The target is a GNAT family acetyltransferase from Actinomycetaceae.

Target sequence: MAIKIVNEASKVVVDGMNRLLPQLSSSATSMSEEDVARFLEQPSTTLFVYTPDDDPDNILGMLTLVVFEIPTGIRAWVEDVVVAEETRGQGAGRQLVDASVEYAHKIGAKTVDLTSRPTREAANRLYRRTGFEQRETNVYRYNC

Starting nanobody, numbered sequentially along the chain: EVQLVESGGGLVQAGGSLRLSCVASGITFSNYFMAWYRQPPGNERDWVATIGSGLRATADSVKGRFTVSRDNAKNTLYLQMNSLEPEDTATYYCWDPRDDIWGQGTLVTVSS

Folding the sequences together gives this model.
């Protein structure tokens, strides 16, 4: 099992992402190779993938980390964490989260944040096990 | 192949200044994050400073004394170190987070 950062689009990456995207959102649309290339070229965005050691082209999980600067420091957010159904219970989610937090820490981010619906029990257990603390705060959304 | 080469280290008296350089080859700098770390003798590597496209962040231990900057045209990262203290003695490394590439380091020794 290996965690890797993806720096370039390829058919392997595009196919792997498109296999996982429907688990994140029922309204997710497929990404073209051009879409993936633009996504990967963003300086603030880092894509982590989970692959078997003996099959590195088999993307079984992914995580997007956003690292950005604001006047109060470097901040990081975990987005779009997904693990293939056939791989659940094998520690892939923990490895993805741990790698992303280590990366953010090494860049000098003061905190790593995420949001998770209360009904996502397995995800919430994962975040607590990896060291996240639930905060008492409000999250507001404006629909454009 | 990506390489990072640090320079500018040396022996300096407490209160003095040094400017470290890190020249990158094999890539073109962009808005990528770049970082400085240091490893005091017998200790782990500690984060010193990070520079991105807009703002800079520095470790509390060196805030106000060290400044990270970059010259993208020269593919060079800088660390200006002022008001040096003996506790700043370390090997200083630059780091490319996206490629996970480290330089070989440059030794800074601050004498009391």
């Amino acid at each position: 099992m290996a965690i890797k950062i993806v720096n370039e689009a390829s058919k392997v990456v595009v196919d792997g992402m498109n296999r996982l995207l429907p688990q994140l959102s029922s309204s997710a649309t497929s990404m073209s190779e051009e879409d993936v290339a633009r996504f990967l070229e963003q300086p603030s965005t880092t894509l982590f993938v989970y692959t078997p050691d003996d099959d590195p082209d088999n993307i079984l999980g992914m995580l997007t980390l956003v690292v950005f600067e604001i006047p109060t420091g470097i901040r990081a957010w975990v987005e779009d964490v997904v693990v293939a159904e056939e791989t659940r219970g094998q520690g892939a989610g923990r490895q993805l989260v741990d790698a992303s937090v280590e990366y953010a820490h090494k860049i000098g981010a003061k905190t790593v944040d995420l949001t998770s619906r209360p009904t996502r029990e397995a995800a919430n257990r994962l975040y607590r096990r990896t060291g996240f603390e639930q905060r008492e705060t409000n999250v507001y959304r404006y629909n454009c | 192949e990506v390489q990072l080469v640090e320079s500018g280290g040396g022996l300096v008296q407490a209160g003095g200044s040094l400017r470290l350089s890190c020249v990158a080859s094999g890539i073109t700098f962009s808005n990528y994050f770049m970082a400085w770390y240091r490893q005091p003798p017998g200790n782990e590597r500690d984060w010193v400073a990070t520079i991105g496209s807009g703002l800079r962040a520095t470790a509390d231990s060196v805030k106000g004394r060290f400044t990270v900057s970059r010259d993208n045209a020269k593919n060079t990262l800088y660390l200006q170190m002022n008001s040096l203290e003996p506790e700043d003695t370390a090997t200083y490394y630059c780091w490319d987070p996206r490629d996970d590439i480290w330089g070989q380091g440059t030794l800074v020794t601050v004498s009391s």

All structures and binding effects here are computed, and only experiments could confirm them.

Trial 1 makes T50Y in CDR2 and R98A in CDR3, and predicted affinity is far lower. In the starting binder, Thr50 lies against target Ile74 and Ile107 and hydrogen-bonds to the Ile107 backbone, while Arg98 bonds to target Asn7 and the Leu40 backbone. Tyrosine may be too bulky, and alanine cannot supply side-chain hydrogen bonds, but the variant has no reliable pose to check.

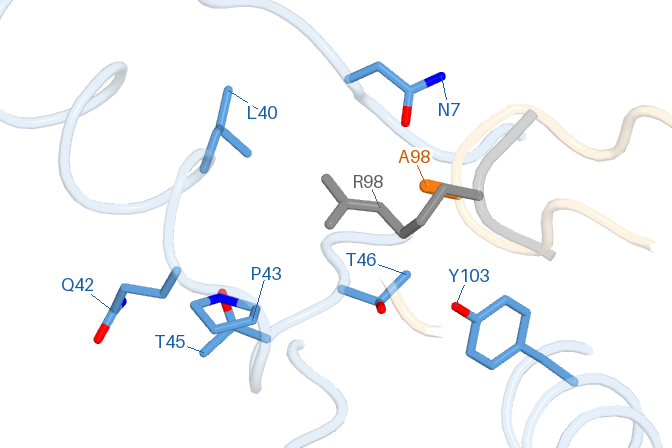
R98A near target Asn7 and Leu40, with the old side chain gray, the new one orange and target residues blue. Only one of the repeated predictions is pictured each time, with dashes for its possible hydrogen bonds; some don't hold up in repeat predictions, and the text doesn't count them.

Trial 2, G52S with D100L, is predicted to bind more weakly than the starting design, still the incumbent. Binder Gly52 bonds through its backbone to target Glu69, whereas Asp100 only grazes target Lys106. Position 52 may have little room for a side chain, though the new contacts are uncertain.

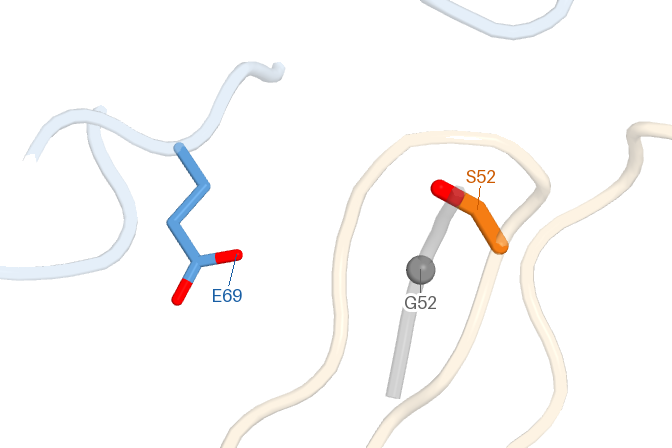
G52S beside target Glu69.

Trial 3 pairs F33T with G54K and is predicted to destabilize the complex. Phe33 in CDR1 rests on target Val67 and Glu69, and binder Gly54 hardly reaches that glutamate. No dependable pose emerges, but threonine plausibly covers less of this surface than an aromatic ring.

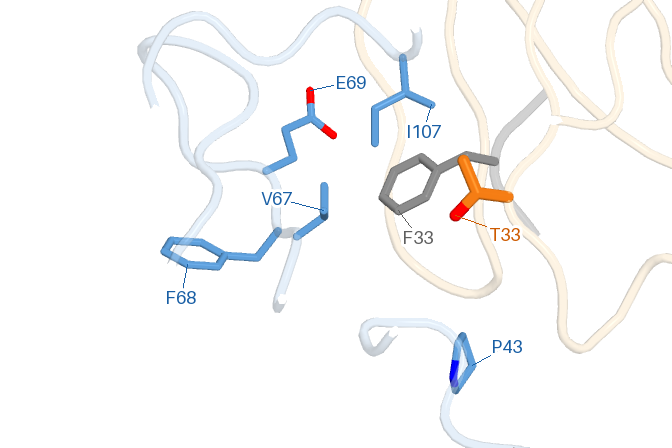
F33T near target Val67 and Glu69.

Trial 4 combines F33Y, G54V and R98K, giving lower predicted affinity. The binder keeps an aromatic ring at 33 and a positive charge at 98, while valine restricts the backbone at 54. Without a trustworthy pose, contacts cannot explain the loss.

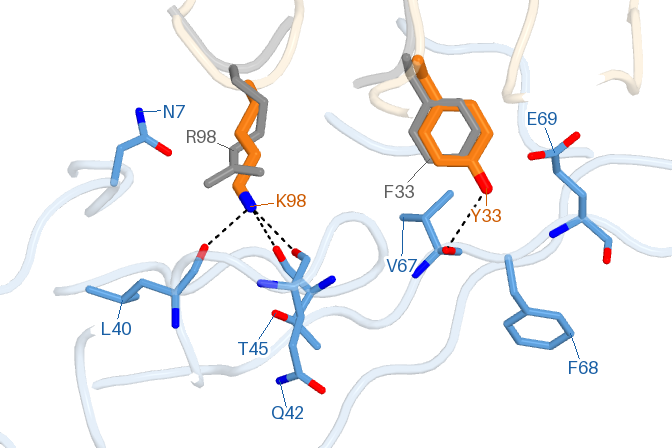
R98K and F33Y with target Asn7, Leu40, Val67 and Glu69.

With T50I, G52H and W95D, trial 5 is predicted to bind more weakly. The incumbent's Trp95, in CDR3, lies against target Lys106 and Ile107. Aspartate could complement the lysine's charge but gives up a broad nonpolar face, and isoleucine removes the hydroxyl of binder Thr50. Either could matter, as could bulk at 52; the bound arrangement is unresolved.

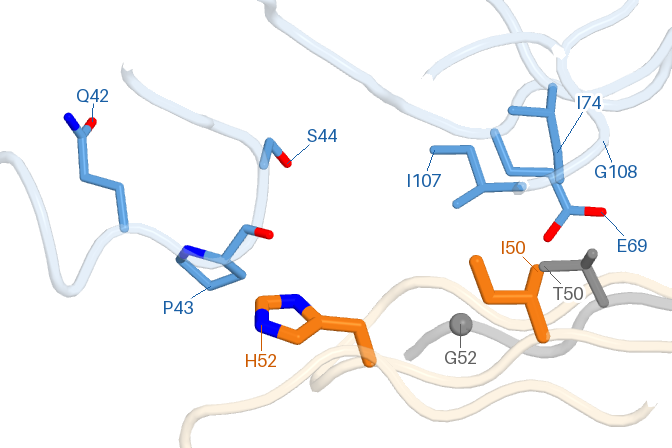
T50I and G52H near target Glu69, Ile74 and Ile107.

Trial 6 joins F33Y and G52S, and predicted affinity is lower. The variant cannot be placed reliably. It shares G52S with trial 2, which casts suspicion on disturbing the binder backbone next to target Glu69, although neither trial isolates that edit.

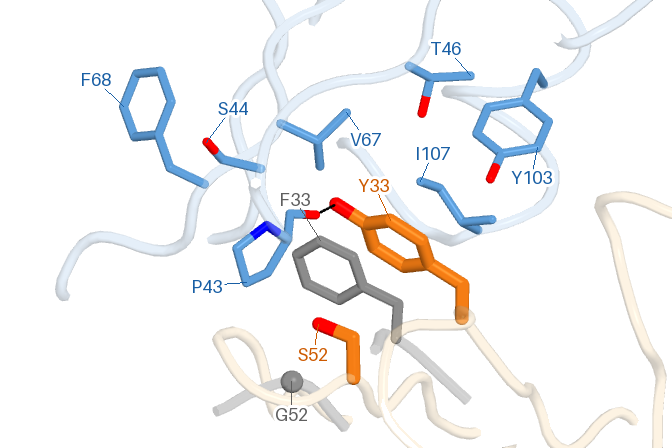
F33Y and G52S with target Val67, Phe68 and Ile107.

In trial 7, L55K and R98L are predicted to destabilize the complex. Leu55 in CDR2 covers target Glu69, Ile70 and Pro71 and bonds to Glu69 through its backbone. The new pose is uncertain, but the edits put charge at a packing position and a nonpolar group at a hydrogen-bonding one, both plausible mismatches.

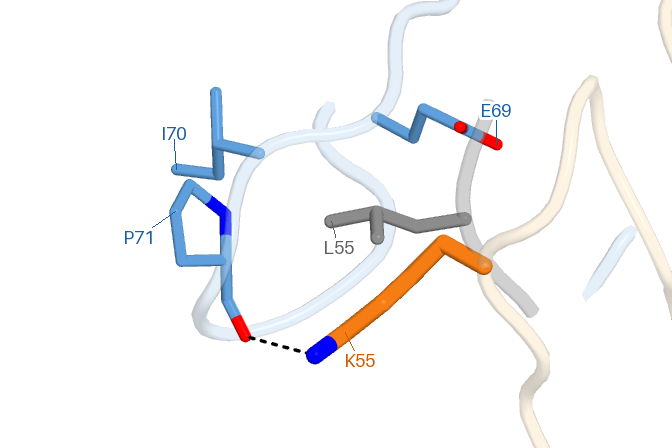
L55K beside target Glu69, Ile70 and Pro71.

Trial 8, T50I with L55K, is predicted to bind far more weakly. Isoleucine keeps threonine's branching but cannot reproduce its bond to the target Ile107 backbone, and lysine may suit target Ile70 and Pro71 less well than leucine. No credible pose is available to test either idea.

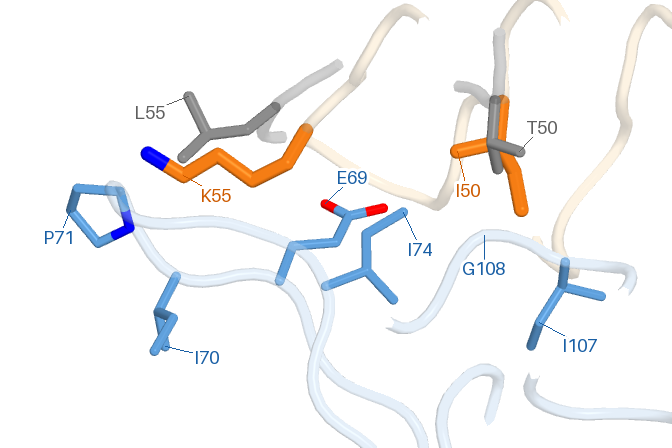
L55K and T50I with target Ile70, Pro71, Ile74 and Ile107.

Trial 9 pairs F33Y with D99R, and predicted affinity is higher, so both edits enter the incumbent. Binder Tyr33 keeps the packing against target Val67 and Glu69 and adds a hydrogen bond to the Val67 backbone. Position 99 only brushes target Asn7 before and after, and framework Tyr37 loses its packing against target Lys106. The added hydroxyl is a plausible contributor, but F33Y also appeared in two losing combinations, and the charge reversal at 99 may matter.

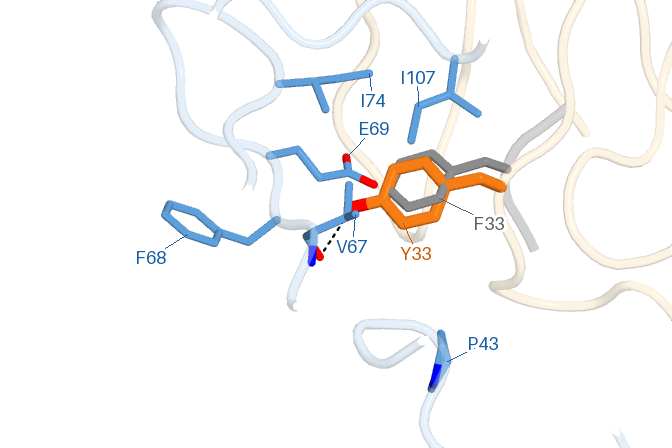
F33Y near target Val67, Phe68 and Glu69.

Trial 10 combines G54V, L55I and R98K and is predicted to bind more tightly; all three carry forward. Binder Lys98 gives up arginine's side-chain bond to target Asn7, keeps those to the Leu40 and Gln42 backbones, and adds one to the Thr45 backbone. Its own backbone now bonds to target Tyr103 as well as Asn7. A compact ammonium group may suit this cluster of carbonyls.

In CDR2, Val54 and Ile55 retain backbone bonds to target Glu69, and Ile55 trades target Pro71 for Gly73. Binder Ser53 gains a bond to Glu69 as Gly52 loses one, Tyr33 reaches the target Phe68 backbone, and Ala57 loses its packing against target Ile74. Since G54V and R98K lost in trial 4, their effect may depend on Ile55 or Arg99.

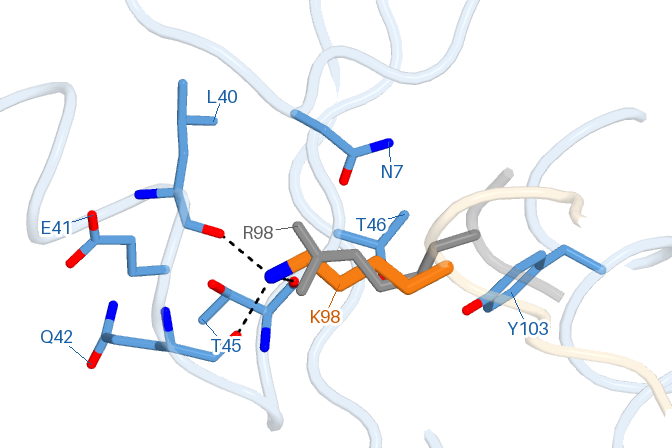
R98K among target Asn7, Leu40, Gln42, Thr45 and Tyr103.

Trial 11 makes S53T and V54A, and predicted affinity is lower than the new incumbent's. Both positions keep their hydrogen bonds to target Glu69, so local contacts do not explain the result. Farther away, Tyr32 in CDR1 loses its bond to the target Glu41 backbone, suggesting a shift in how the binder sits.

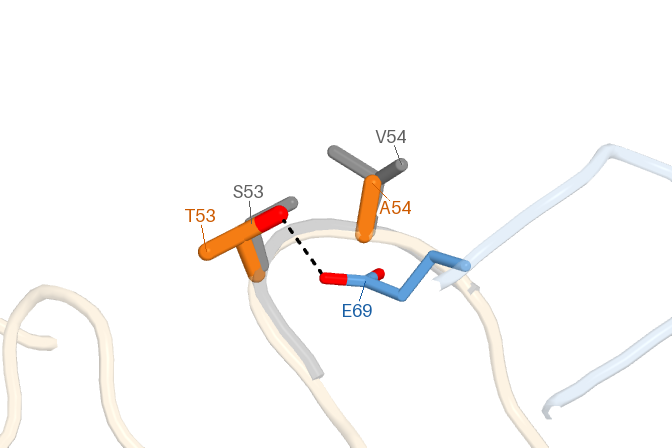
S53T and V54A beside target Glu69.

In trial 12, G52D and P97I are predicted to destabilize the complex greatly. Pro97 in CDR3 normally nestles against target Tyr103 and Ile107. Replacing it frees a constrained backbone, while Asp52 could repel target Glu69. Both are conjectures, since the variant has no settled pose.

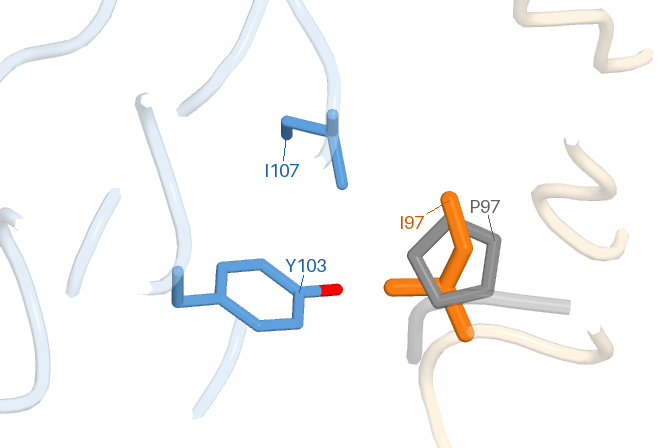
P97I beside target Tyr103 and Ile107.

Trial 13, G52F with S53L, has much lower predicted affinity. Binder Phe52 gains packing against target Glu69 and Ile74, but Leu53 loses serine's side-chain bond to Glu69. Binder Tyr33 exchanges its bonds to target Val67 and Phe68 for contact with Tyr103, and Tyr32 releases the target Glu41 backbone. The extra packing apparently fails to repay the disrupted hydrogen bonds.

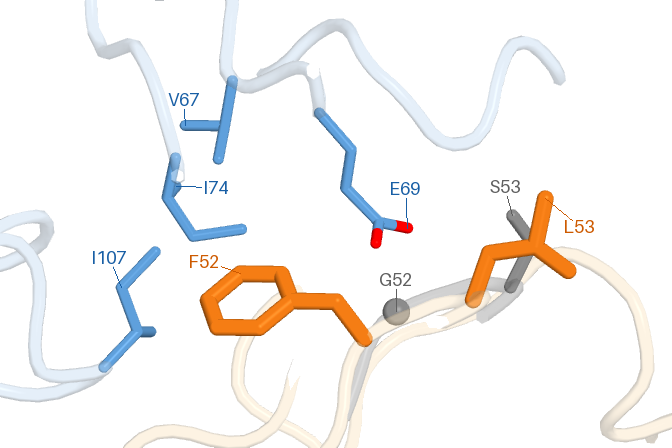
G52F and S53L near target Val67, Glu69 and Ile74.

With V54I and W95Q, trial 14 is predicted to bind far more weakly. Binder Ile54 preserves the backbone bond to target Glu69, but Gln95 makes no lasting contact where tryptophan covered target Lys106 and Ile107. That lost surface is the likelier cause, despite new contacts from binder Trp47 to target Lys106 and binder Ala57 to target Gly108.

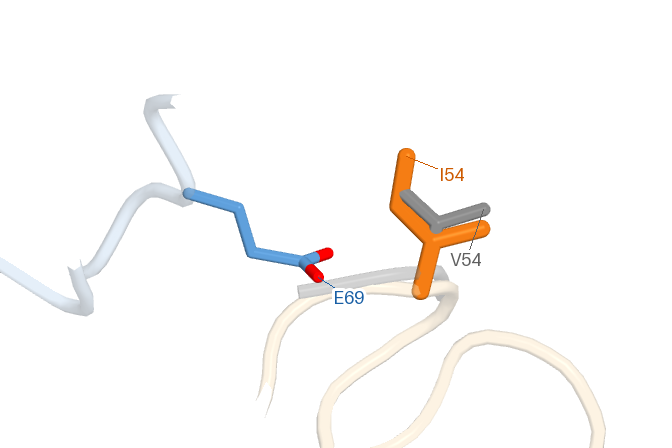
V54I beside target Glu69.

Trial 15 makes Y32N and P97L, and predicted affinity is far lower. Binder Asn32 loses tyrosine's bond to the target Glu41 backbone and scarcely reaches Pro43, where the ring had rested. Leu97 adds target Lys106 to proline's contacts, yet neighboring Lys98 loses its backbone bond to target Tyr103, and Tyr33 its bond to target Phe68. Proline may therefore help by holding the shape of CDR3.

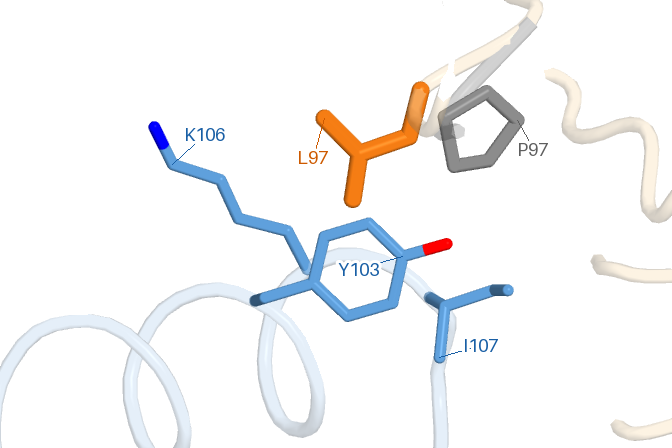
P97L near target Tyr103, Lys106 and Ile107.

Trial 16 pairs F29I with R56T and is predicted to stabilize the complex, becoming the incumbent. Position 29 in CDR1 has no persistent target contact either way, and Thr56 in CDR2 merely skims target Ile74, where arginine had no steady contact. Binder Tyr33 even loses its bond to target Phe68. The contacts do not explain the gain; an effect on loop shape is possible.

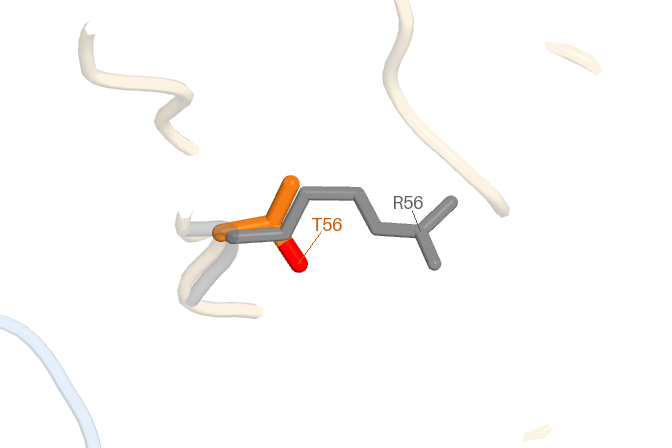
R56T, with no target residue close enough to draw.

Trial 17 combines I55G, A57G and P97V and is predicted to bind much more weakly. Binder Gly55 keeps its backbone bond to target Glu69 but loses the packing against Glu69, Ile70 and Gly73. Position 57 remains marginal, and Val97 retains proline's partners. Binder Tyr32 leaves target Glu41 and Pro43, while Tyr33 leaves target Ile74, picks up Pro43 and bonds to Glu69. Lost packing and looser loops may both contribute.

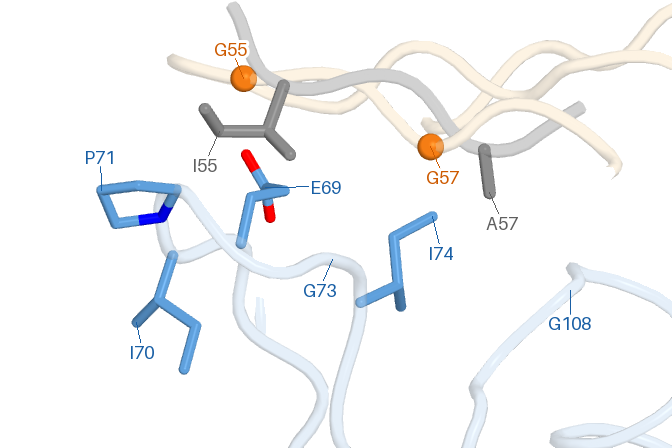
I55G and A57G near target Glu69, Ile70, Gly73 and Ile74.

The best design overall comes from trial 16. It carries F29I, F33Y, G54V, L55I, R56T, R98K and D99R, with a confidently modelled interface and far higher predicted affinity than the start.

Final sequence: EVQLVESGGGLVQAGGSLRLSCVASGITISNYYMAWYRQPPGNERDWVATIGSVITATADSVKGRFTVSRDNAKNTLYLQMNSLEPEDTATYYCWDPKRDIWGQGTLVTVSS

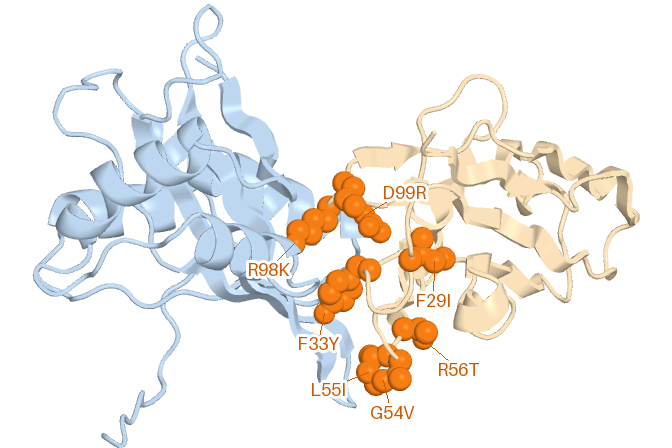
The final complex, with the target pale blue, the binder pale orange and side chains changed from the start as orange spheres.

Against this target, the predictions favor hydrogen bonds to exposed backbone alongside nonpolar packing. In CDR1, that means tyrosines at 32 and 33, reaching target Glu41 and Val67. In CDR2, they favor the small hydroxyl-bearing Thr50 against target Ile74 and Ile107, glycine at 52, and Ser53, Val54 and a branched nonpolar Ile55 around target Glu69. In CDR3, they favor broad Trp95 on target Lys106, rigid Pro97 on target Tyr103 and Ile107, and positive Lys98 among the target Leu40, Gln42 and Thr45 carbonyls. Framework Tyr37 and Trp47, never edited, meet target Lys106 through Gly108.

The predictions disfavor side chains at binder position 52, losing the rings at 32, 33, 95 or 97, removing hydrogen-bonding groups at 50, 53 or 98, and lysine or glycine at 55. Every trial changes several residues, so each of these preferences is inferred from combinations.